# Nanobody replacements against ribosomal protein S18-alanine N-acetyltransferase

The target is ribosomal protein S18-alanine N-acetyltransferase from Acidobacteriota: MKIRQFSTEDVNSLLAIQVKCPAAAGWLDSDYVRLAGYPGGMILVAELETMDPPKVLGFAAFHRVIDEADLGNIAVDPAHQRQGIGRALLREARRRLQAAGAKRVFLEVRESNHSALQLYYSLGFGLQTRRKEYYRDPVEDALVLCWELFPPADLPATPL

The starting nanobody, numbered sequentially along its chain: QVQLQESGGGLVEAGGSLRLSCLGSGLITYFREVGWFRQAPGKEREFVASIKVIFGKTNYADSVKGRFTISRDNAKNTVYLQMSSLKPEDTAVYYCAGDNVLSYSVWGQGTQVTVSS

All structures and binding outcomes here are computed predictions, not measurements.

## I54Q

The binder's Ile54, in CDR2, rests against target Tyr38 and His63. Does I54Q hurt binding?

Yes, predicted binding suffers. Glutamine reaches the same two rings, but a polar amide probably suits them less than a hydrocarbon does. Binder Asn74 also loses its hydrogen bond to target Tyr38.

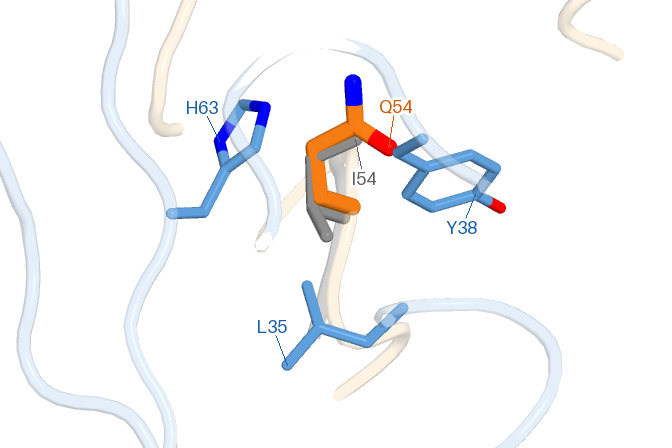
I54Q beside target Leu35, Tyr38 and His63, with the old side chain gray, the new one orange and target residues blue. Each close-up shows one of several predicted models, with close polar atoms joined by dashes; the discussion ignores those that don't recur across predictions.

## Y30N

Binder Tyr30, in CDR1, leans on target Ile66. Is Y30N likely to be harmful?

No, it is predicted to be neutral, and tyrosine stays. Asparagine only grazes target Val65. Binder Arg32 loses its salt bridge to target Glu108, while binder Asn100 gains a hydrogen bond to target Glu68, so the changes may cancel.

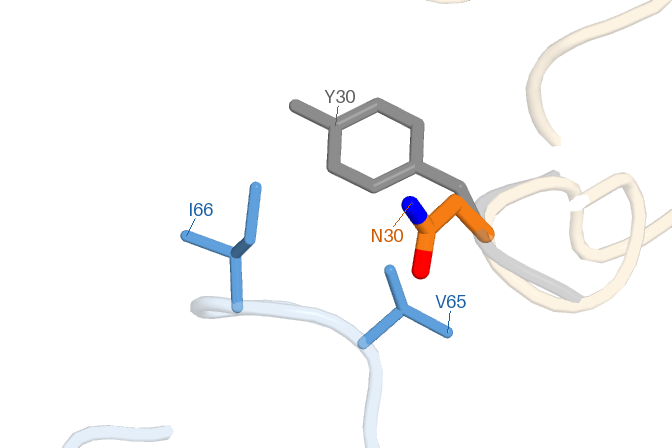
Y30N near target Val65 and Ile66.

## K52D

Binder Lys52, in CDR2, forms salt bridges with target Asp70 and Glu108, close to the like-charged Arg131. Would a K52D mutant lose its grip?

Yes, its modelled grip loosens drastically, and no reliable bound arrangement emerges. Aspartate would face two acids with a negative charge, probably turning attraction into repulsion.

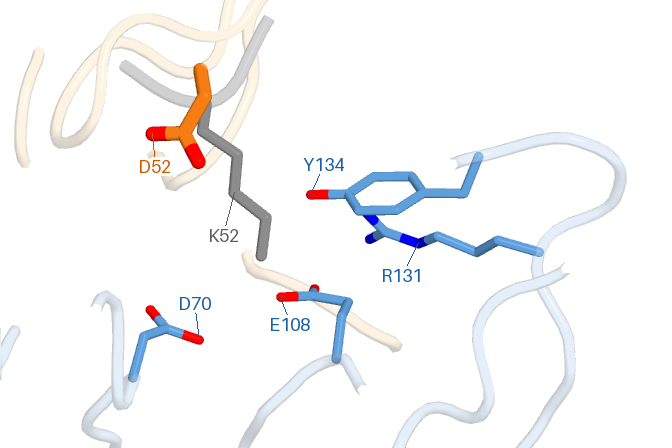
K52D with target Asp70, Glu108, Arg131 and Tyr134.

## K52N

Imagine the same lysine, paired with target Asp70 and Glu108, undergoing K52N instead. How would affinity compare with the running best?

Predicted affinity is far lower, again without a trustworthy complex. Asparagine is uncharged, so repulsion alone cannot explain both results. The acidic pair appears to need lysine's positive charge, and perhaps its reach.

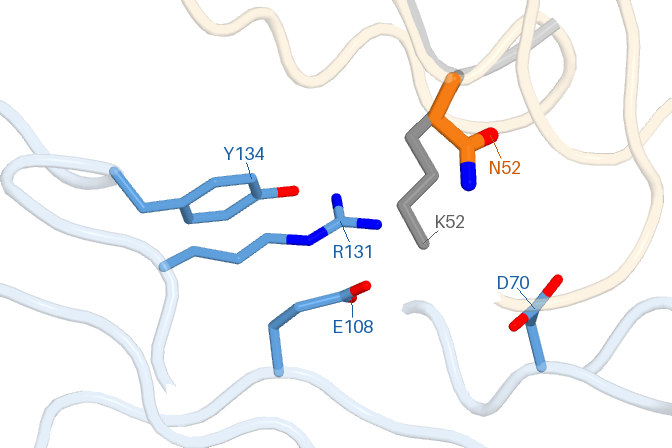
K52N with target Asp70, Glu108, Arg131 and Tyr134.

## I54F

Binder Ile54 lies against target Tyr38 and His63. Is I54F an improvement?

No, it is a predicted regression. Phenylalanine keeps both partners and adds target Val65, so the contacts do not explain the loss. A bulky ring may simply fit less comfortably.

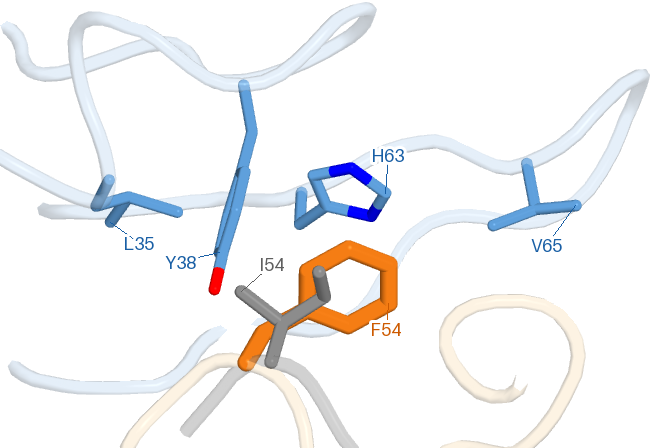
I54F among target Leu35, Tyr38, His63 and Val65.

## L102V

Binder Leu102, in CDR3, meets target Phe106 and Gln128. With L102V, does the binder become less sticky?

No, it is modelled as about equally sticky, and leucine remains. Valine touches target Thr129 instead, and the backbone of binder Tyr60 gains a hydrogen bond to target Arg136. Leucine's particular contacts seem dispensable.

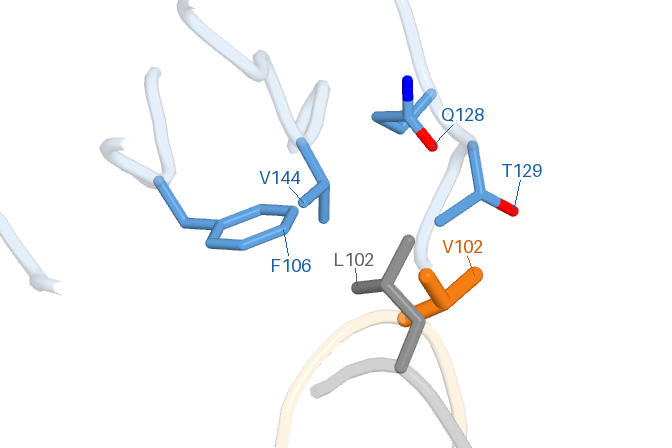
L102V near target Phe106, Gln128, Thr129 and Val144.

## I54V

I54V shortens the binder side chain that sits against target Tyr38 and His63. Does that hurt binding?

No, the prediction is essentially neutral, and isoleucine stays. Valine holds both contacts, though binder Arg32 no longer nestles against target Asp70. Taken with the glutamine and phenylalanine mutants, this suggests a preference for compact, branched hydrocarbons.

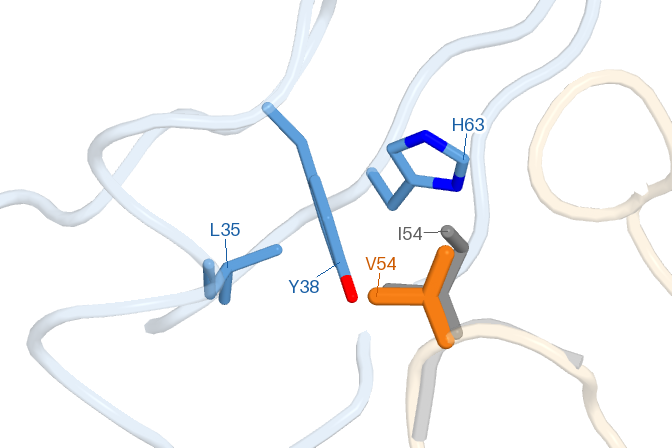
I54V beside target Leu35, Tyr38 and His63.

## E33A

Binder Glu33, in CDR1, makes a salt bridge with target Arg131. Is E33A likely to be harmful?

Yes, severely so in the prediction, which finds no convincing binding position. Alanine cannot pair with arginine, and that may leave the target's positive charge unbalanced near binder Lys52.

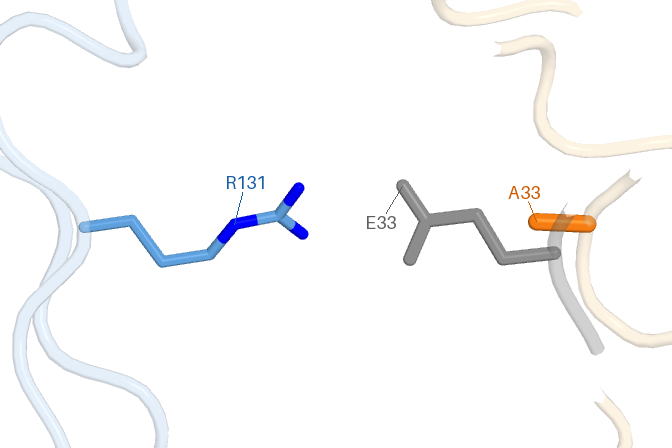
E33A opposite target Arg131.

## R32K

Binder Arg32, in CDR1, presses against target Asp70 and forms salt bridges with both it and Glu108. Would an R32K mutant lose grip?

Yes, its computed grip loosens. Lysine retains the Asp70 interactions but misses Glu108. Arginine's broad charged head probably spans the acids better, although Y30N lost the same bridge without a net penalty.

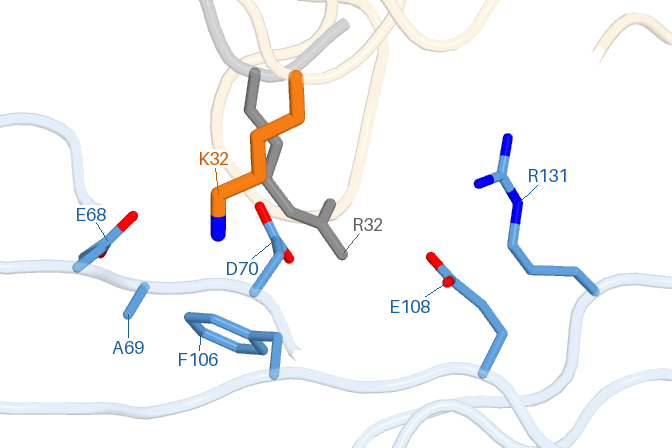
R32K with target Glu68, Asp70, Phe106 and Glu108.

## L102M

Suppose binder Leu102, which touches target Phe106 and Gln128, undergoes L102M. How would affinity compare?

Predicted affinity is roughly unchanged, so the running best stands. Flexible methionine settles against target Val144 instead. As with valine, swapping one hydrophobic contact for another seems to matter little.

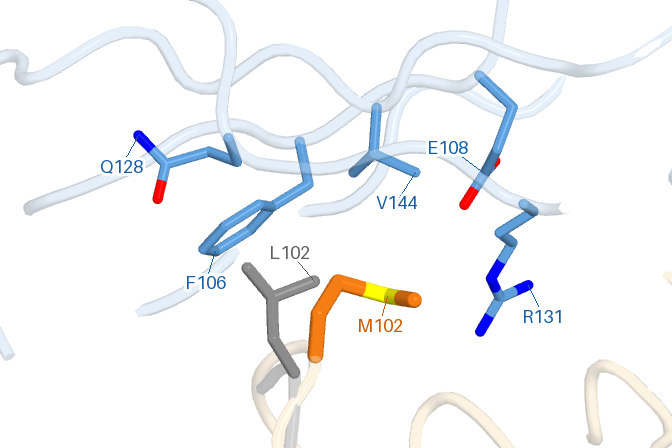
L102M near target Phe106, Gln128 and Val144.

## G56P

Binder Gly56, in CDR2, has no consistent contact with the target. Does G56P improve binding?

Yes, it is a predicted improvement, and this mutant becomes the running best. Proline lies against target Trp27 and Asp31. Binder Phe55 also reaches target Phe62, and binder Asp62 gains a salt bridge to target Arg136. Proline's ring probably helps by adding contact surface and stiffening the loop.

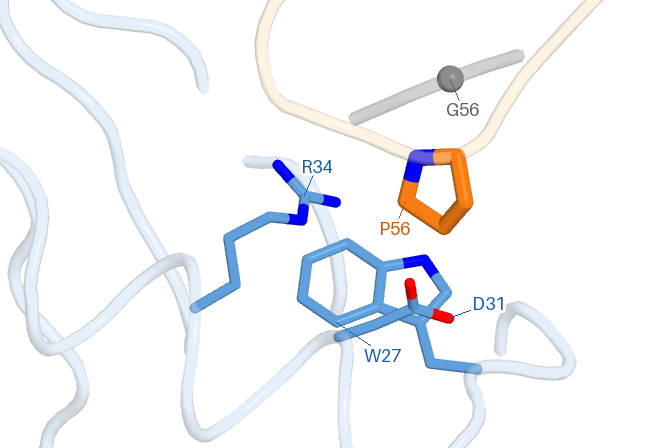
G56P beside target Trp27, Asp31 and Arg34.

## T29L

Binder Thr29, in CDR1, just brushes target Val65. With T29L, does the binder become less sticky?

No, its predicted stickiness is about the same, and threonine is retained. Leucine makes the same glancing contact, so its extra hydrophobic surface apparently goes unused.

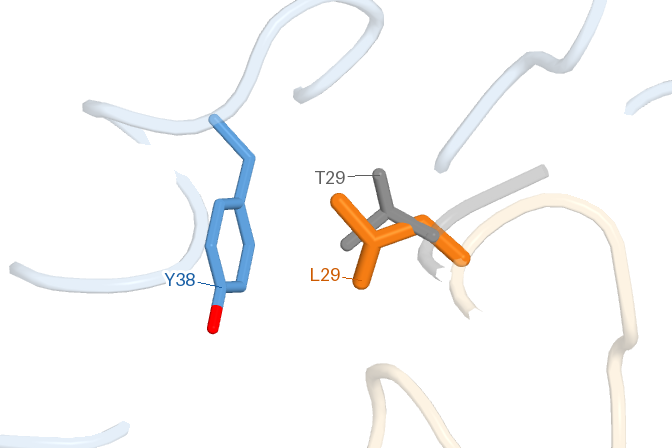
T29L near target Tyr38.

## F55T

Binder Phe55, in CDR2, nestles among target Trp27, Leu35, Phe62, His63, Asp70, Leu71 and Gly72. Does F55T hurt binding?

Yes, predicted binding suffers greatly. Threonine keeps only Trp27. Binder Pro56 loses its hold on target Trp27 and Asp31, though binder Ile54 picks up target Leu35. A small polar side chain probably leaves this pocket unfilled and its neighbor unsupported.

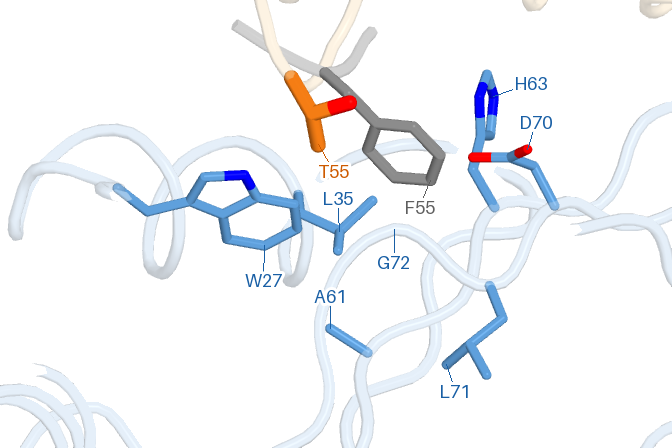
F55T among target Trp27, Leu35, His63, Asp70, Leu71 and Gly72.

## N59S

Binder Asn59, in CDR2, sits against target Tyr134. Is N59S likely to be harmful?

No, it is expected to be neutral, and asparagine stays. The shorter serine only skims the tyrosine, suggesting that this contact contributes little.

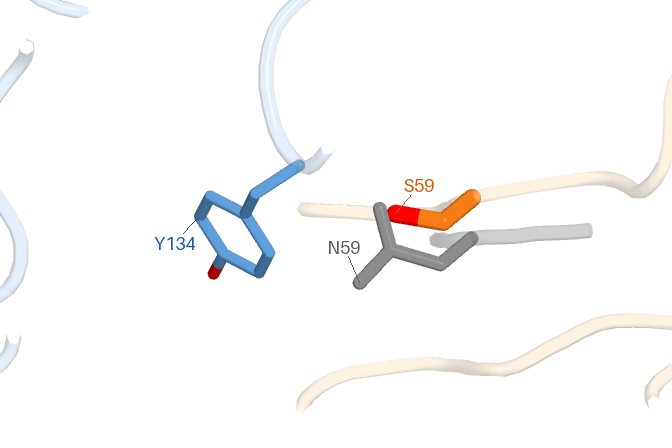
N59S beside target Tyr134.

## N100R

Binder Asn100, in CDR3, makes only faint contact with target Glu68. Would an N100R mutant lose grip?

No, its modelled grip tightens, and Arg100 joins Pro56 in the running best. Arginine forms a salt bridge with Glu68, probably because it has the length and charge to engage an acid that asparagine hardly reaches.

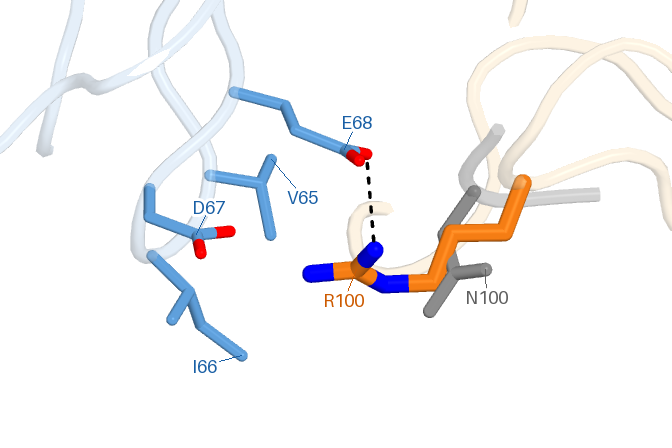
N100R with target Val65, Ile66, Asp67 and Glu68.

## T29L on the G56P + N100R background

Binder Thr29 now lightly touches target His63 and Val65. How would affinity compare with T29L in this setting?

Predicted affinity is again comparable, so threonine remains. Leucine grazes only Val65, and binder Arg32 loses contact with target Phe106. This position still seems too peripheral to reward a larger side chain.

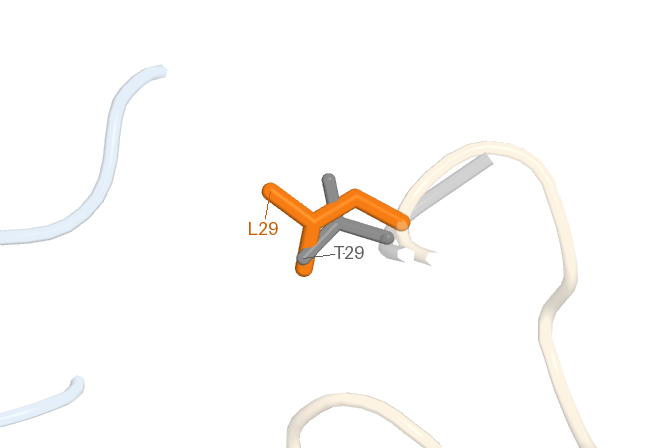
T29L, with no target residue close enough to be drawn.

## L102G

Binder Leu102 now contacts target Phe106, Gln128 and Val144. Is L102G an improvement?

Yes, a predicted improvement, and it is carried forward. Glycine only skims those residues and target Thr129 and Arg131. Elsewhere, binder Glu33 gains a hydrogen bond and close contact with target Tyr134, while binder Asn74 loses its bond to target Tyr38. Binder Lys52 and Arg72 escape nearby positive charges, though binder Arg32 approaches target Arg131.

Since valine and methionine were neutral on the starting background, hydrophobic bulk seems unnecessary here. Removing the side chain may let the loops settle more favorably.

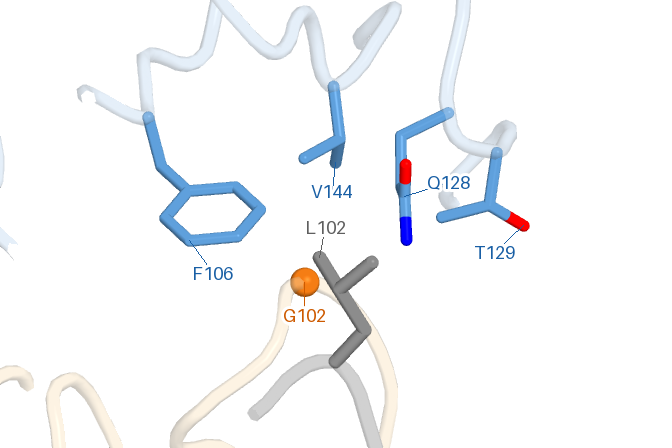
L102G near target Phe106, Gln128, Thr129 and Val144.

## G56P + N100R + L102G

The best design overall combines these three replacements: QVQLQESGGGLVEAGGSLRLSCLGSGLITYFREVGWFRQAPGKEREFVASIKVIFPKTNYADSVKGRFTISRDNAKNTVYLQMSSLKPEDTAVYYCAGDRVGSYSVWGQGTQVTVSS

It is predicted to bind far better than the starting nanobody, with a confidently modelled interface.

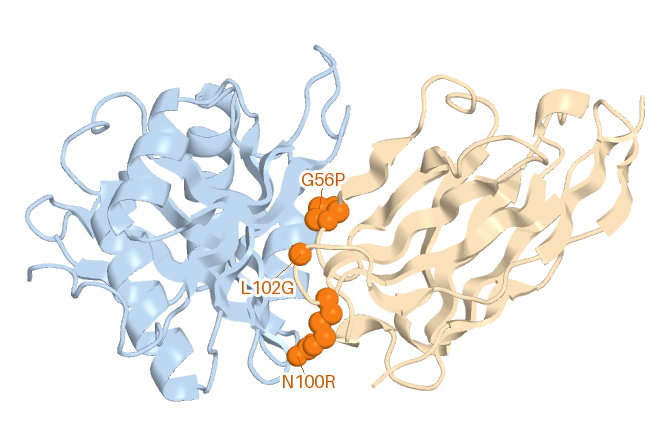
The final complex, with the target pale blue, the binder pale orange and the replaced side chains as orange spheres.

## What does this target want from a binder?

The predictions favor a large aromatic side chain at binder position 55, filling the pocket around target Trp27, Leu35 and His63. It is best flanked by isoleucine or valine at 54, against target Tyr38 and His63, and by proline at 56, against target Trp27 and Asp31.

They also favor matched charges. Binder Lys52 and Arg32 engage target Asp70 and Glu108, and binder Glu33 answers target Arg131. Binder Arg100 pairs with target Glu68 and, in the final model, Asp67. Glycine does best among the residues tried at binder position 102, while positions 29, 30 and 59 tolerate the replacements tested without gaining from them.

The predictions argue most strongly against removing the charge at binder position 33 or 52, reversing it at 52, or shrinking Phe55 to threonine. They also disfavor lysine at 32 and a polar or bulky aromatic side chain at 54.